Designing a nanobody against a Spirochaetia holo-[acyl-carrier-protein] synthase

The nanobody covers a surface of short helices and connecting loops on holo-[acyl-carrier-protein] synthase from Spirochaetia, where aromatic rings lie among acidic and basic side chains. Every structure and binding outcome here comes from computation, and none from measurement.

Target sequence: MIHGIGVDIVHVPEFAAALKEPGTTFFQRYFSRVECDYCEFAPYDQRAYRYAVRYAAKEACLKALDGARIHSPAAFRFEYPEASVCKDEYGRPYFQFHGRLADYVSALQLQSRLSLSHTGDYAIAQVSMECVV

Starting nanobody: QVQLVESGGGLVQAGGSLRLSCAASGRISSNYRIGWFRQAPGKERDIVAAIYWSDGRTYYADSVKGRFTISRDNAKNTVYLQMNSLKPEDTAVYYCNAEKKTGYTWEPVDSWGQGTQVTVSS

Residues are numbered sequentially along each chain, without an antibody numbering scheme. Edits always belong to the binder. Each variant is made from the parent, the best design so far, and compared with it.

1. In CDR1, binder Arg33 hydrogen-bonds to the backbone of target Glu40 and lies near target Arg47, a like charge. In CDR3, Tyr104 rests against target Phe27 and Gln28. Would R33N/Y104F bind more weakly than the parent, or more strongly? More weakly, by prediction. No reliable pose emerges. Asparagine may be too short to reach Glu40, but the loss of the tyrosine hydroxyl could also matter.

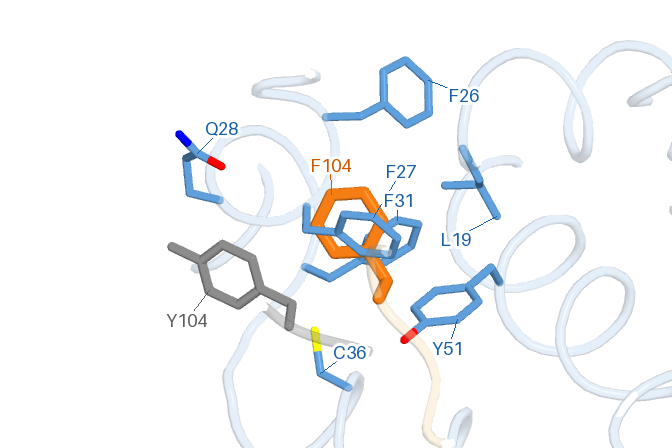
Y104F on the parent's pose near target Phe27 and Gln28, with the old side chain gray, the new one orange and target residues blue. The close-ups each come from a single predicted structure, whose polar contacts are dashed; the discussion ignores those that don't recur across predictions.

2. Tyr59 in CDR2 hydrogen-bonds to target Asp37 and lies against both it and target Phe41. Is Y59W better, worse or a tie? It is predicted to be worse. Its placement is uncertain, and the larger ring system may fit poorly beside Phe41.

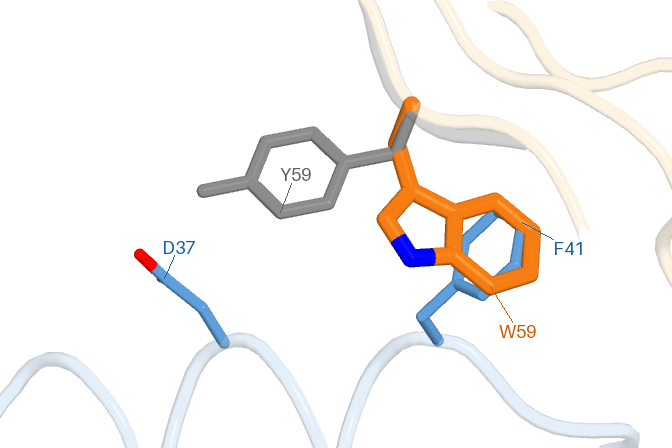
Y59W on the parent's pose, with target Asp37 and Phe41.

3. Glu99 in CDR3 forms a salt bridge with target Arg47, and touches and hydrogen-bonds to target Tyr44. Does E99M strengthen the binder's hold? No, predicted binding weakens. The model finds no dependable arrangement, probably because neutral methionine cannot replace the carboxylate's polar bonds.

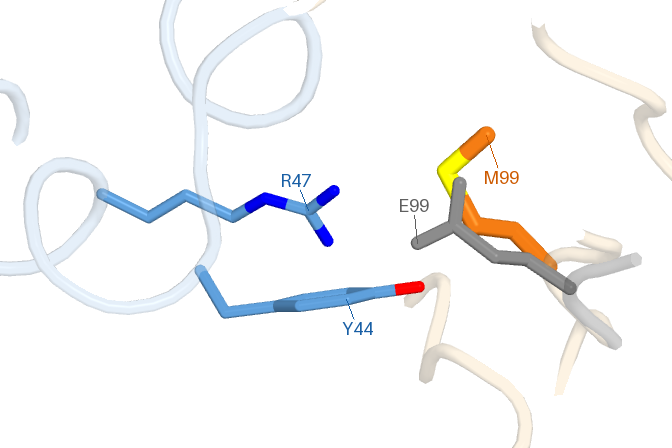
E99M on the parent's pose, with target Tyr44 and Arg47.

4. In CDR3, Thr105 sits against target Phe27 and Glu40. Trp106 leans on Glu40 and makes backbone hydrogen bonds with it and target Arg47. Would T105G/W106F bind more weakly or more strongly? More weakly, the prediction says, with no clear pose. Both edits remove packing surface and glycine may loosen the loop, so either could be responsible.

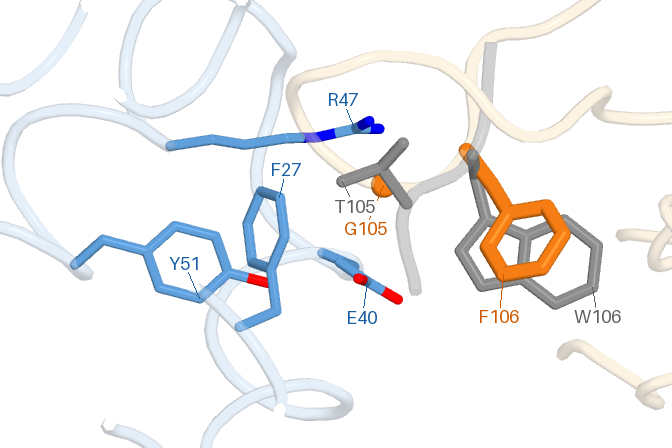
T105G/W106F with target Phe27, Glu40, Arg47 and Tyr51.

5. Binder Arg33 still bonds to the backbone of target Glu40, and Tyr104 meets target Phe27 and Gln28. Does R33L/Y104P rate as better, worse or a tie? Its computed binding is worse, and its position is unresolved. Leucine's side chain cannot donate a hydrogen bond, while proline may distort CDR3. Their effects cannot be separated.

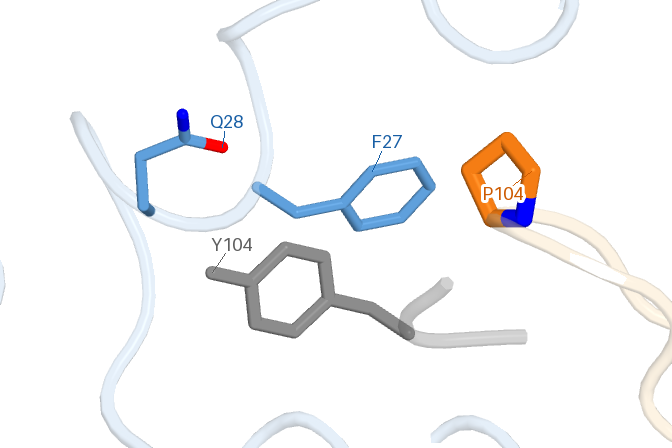
Y104P on the parent's pose, with target Phe27 and Gln28.

6. Binder Glu99 pairs with target Arg47 and bonds to target Tyr44. Does E99K tighten the hold? No, binding is expected to weaken. The variant has no convincing pose. As with methionine, the salt bridge becomes impossible, and lysine would also face a like charge.

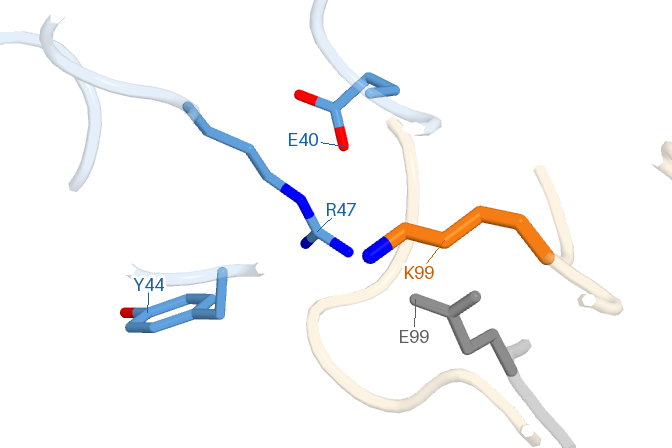
E99K with target Glu40, Tyr44 and Arg47.

7. Arg57 in CDR2 only grazes target Asp37. Would R57H bind more weakly or more strongly? More strongly, according to the model. His57 makes no lasting contact with the target, so the contacts do not explain the gain. This variant becomes the parent.

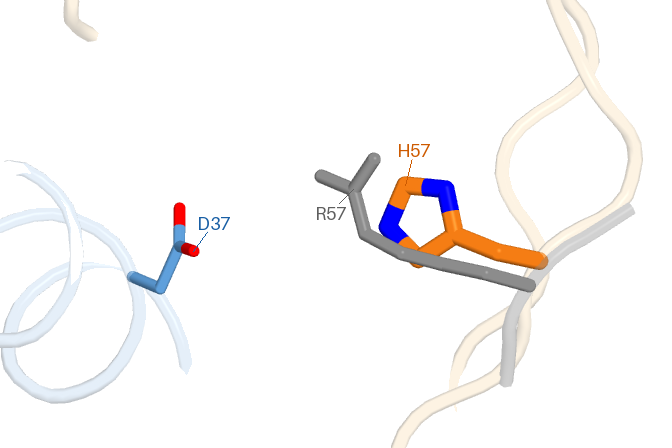
R57H with target Asp37.

8. In CDR3, Tyr104 lies against target Phe27 and Gln28, while Glu107 touches and hydrogen-bonds to target Tyr44. Is Y104R/E107K better, worse or tied? Better, as modelled. Arg104 rests on target Gln28 and Cys36 and hydrogen-bonds to the backbone of target Phe31, despite the nearby positive charge of target Arg33. Lys107 merely brushes Tyr44. The new backbone bond may help, but neither edit is tested alone. Both carry forward.

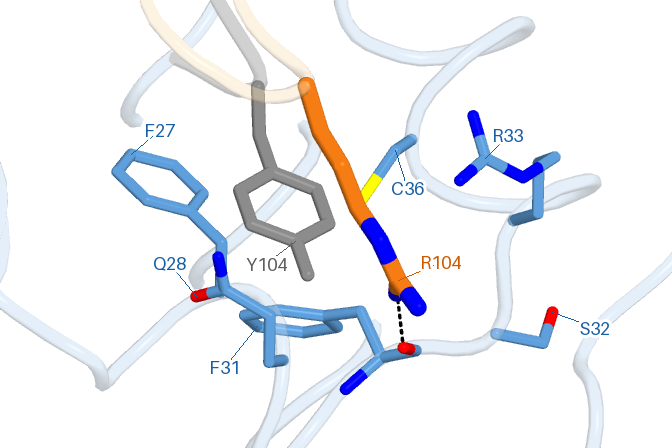
Y104R with target Gln28, Phe31, Arg33 and Cys36.

9. Ala50 in CDR2 makes only faint contact with target Phe41. Does A50P strengthen the hold? No, predicted binding falls. Pro50 does sit more fully against Phe41, so this contact does not account for the loss. Proline may fit poorly with its present neighbors in the binder.

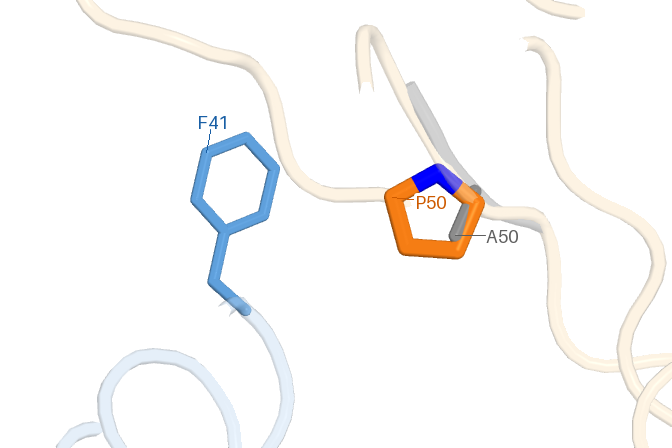
A50P beside target Phe41, with the parent laid onto the variant's pose.

10. In CDR3, Gly103 has no persistent target contact, and Thr105 nestles against target Phe27 and Glu40. Would G103N/T105I bind more weakly or more strongly? Far more weakly, by prediction, and no trustworthy pose results. The loop may need glycine's flexibility, threonine's small polar side chain, or both.

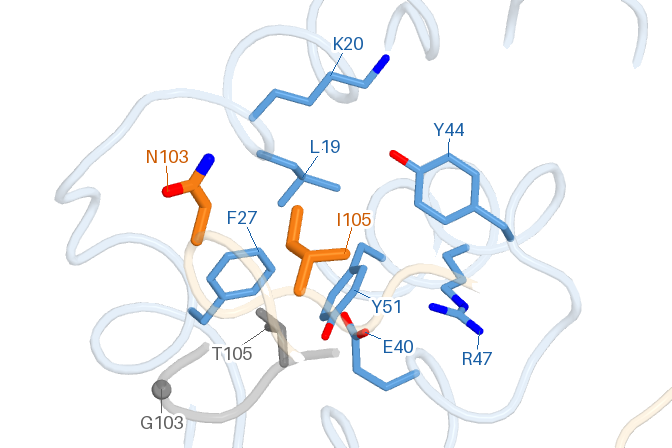
G103N/T105I with target Phe27, Glu40 and Tyr51.

11. Binder Arg33 keeps its bond to the backbone of target Glu40, and Tyr59 now touches just target Phe41. Is R33W/Y59L better, worse or a tie? The computed result is worse. The binder adopts a different pose, with Trp33 against target Arg29 and Leu59 against target Gln28 and Arg29. These contacts apparently do not make up for the original ones, though either edit could cause the shift.

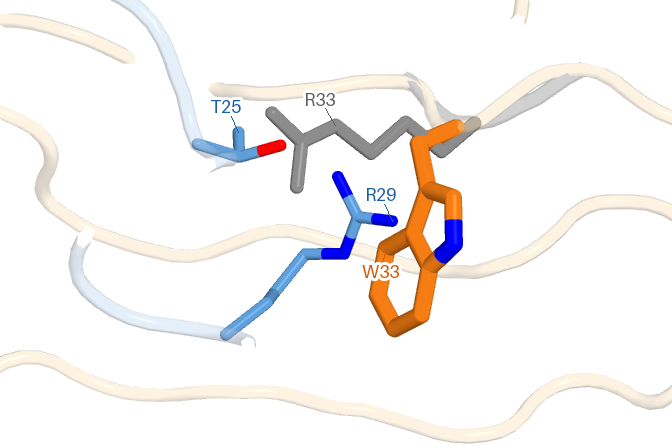
R33W near target Thr25 and Arg29, with the parent laid onto the variant's pose.

12. Binder Thr105 lies against target Phe27 and Glu40. Does T105L improve the grip? No, predicted binding becomes far weaker. Leu105 meets target Leu19, Lys20 and Tyr51 instead. In the framework, Phe37 loses contact with target Pro43, and Arg45 loses its backbone hydrogen bond with target Gln46. Binder Arg104 also leaves the vicinity of target Arg33. Leucine seems to fit threonine's site poorly, disturbing the wider interface.

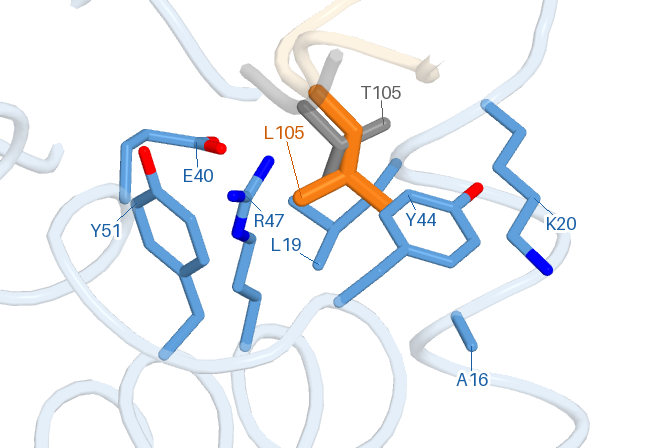
T105L near target Leu19, Lys20 and Tyr51, with the parent laid onto the variant's pose.

13. Binder Thr105 contacts target Phe27 and Glu40, while Lys107 skims target Tyr44. Would T105A/K107Q bind more weakly or more strongly? Far more weakly, in the model, with no settled pose. Every replacement of Thr105 so far accompanies a loss, suggesting that its shape or hydroxyl matters, although K107Q may contribute here.

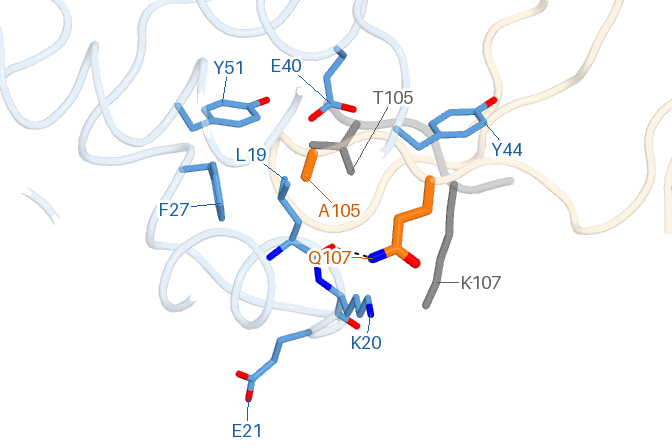
T105A/K107Q with target Phe27, Glu40 and Tyr44.

14. In CDR2, Ala50 lightly touches target Phe41, and Tyr59 rests against the same ring. Is A50P/Y59K better, worse or tied? It is predicted to be better. Pro50 and Lys59 both press on Phe41, and framework Ala61 joins them. Since A50P alone does worse on this same parent, Lys59 makes the difference when proline is present, perhaps because its flexible chain lets the three residues settle around the ring. Y59K alone is untested. Both edits are kept.

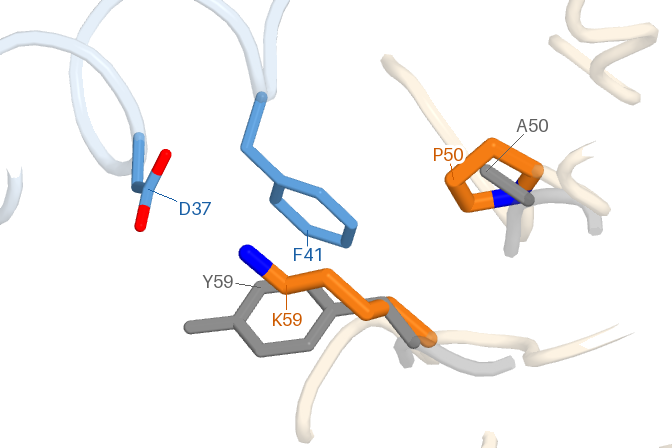
A50P/Y59K with target Asp37 and Phe41.

15. Binder Arg33 bonds to the backbone of target Glu40, and Glu99 forms its salt bridge with target Arg47. Does R33H/E99R strengthen the hold? No, computed binding is far weaker, and the pose is uncertain. Arg99 would likely repel Arg47, consistent with the earlier lysine result, and histidine may fall short of Glu40. The blame cannot be assigned to one edit.

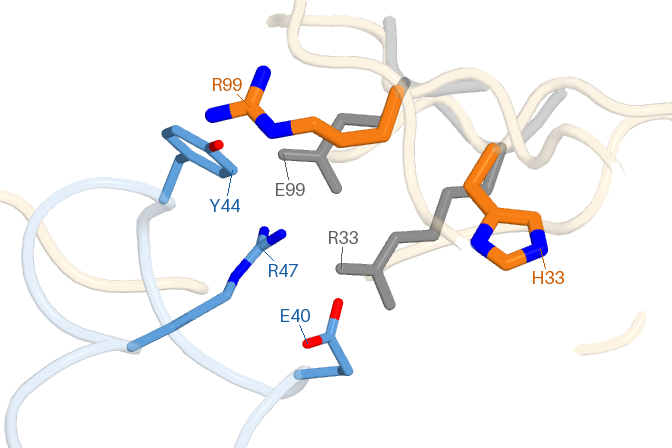
R33H/E99R on the parent's pose, with target Glu40, Tyr44 and Arg47.

The best design is variant 14, which carries A50P/R57H/Y59K/Y104R/E107K. It has a confidently modelled interface and is predicted to bind far better than the start.

Final nanobody: QVQLVESGGGLVQAGGSLRLSCAASGRISSNYRIGWFRQAPGKERDIVAPIYWSDGHTKYADSVKGRFTISRDNAKNTVYLQMNSLKPEDTAVYYCNAEKKTGRTWKPVDSWGQGTQVTVSS

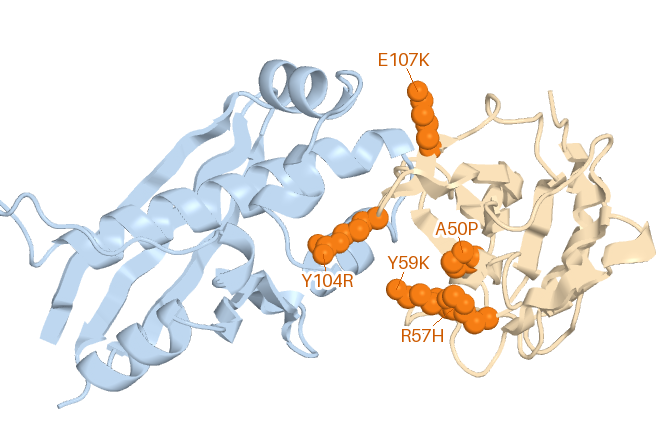
The final complex, with the target pale blue, the binder pale orange and side chains that differ from the start as orange spheres.

The predictions favor a binder that keeps acidic Glu99 opposite target Arg47 and small, polar Thr105 against target Phe27 and Glu40. They also favor retaining binder Arg33 to reach the Glu40 backbone and bulky Trp106 to cover that residue, although these two are only changed alongside other edits. Long, hydrogen-bonding Arg104, introduced with Lys107, reaches the backbone of target Phe31.

The target's protruding loop appears to suit nonpolar contact. Binder Ile47, Pro50, Ala61 and Lys59, presumably through its hydrocarbon stem, gather around target Phe41. Binder Phe37 and Arg45 cover target Pro43, and Pro108 meets target Tyr44 nearby. His57 is favored for no evident reason.

The predictions argue against a neutral or positive residue at binder position 99, replacing Thr105, tryptophan at 59, and Pro50 while Tyr59 remains.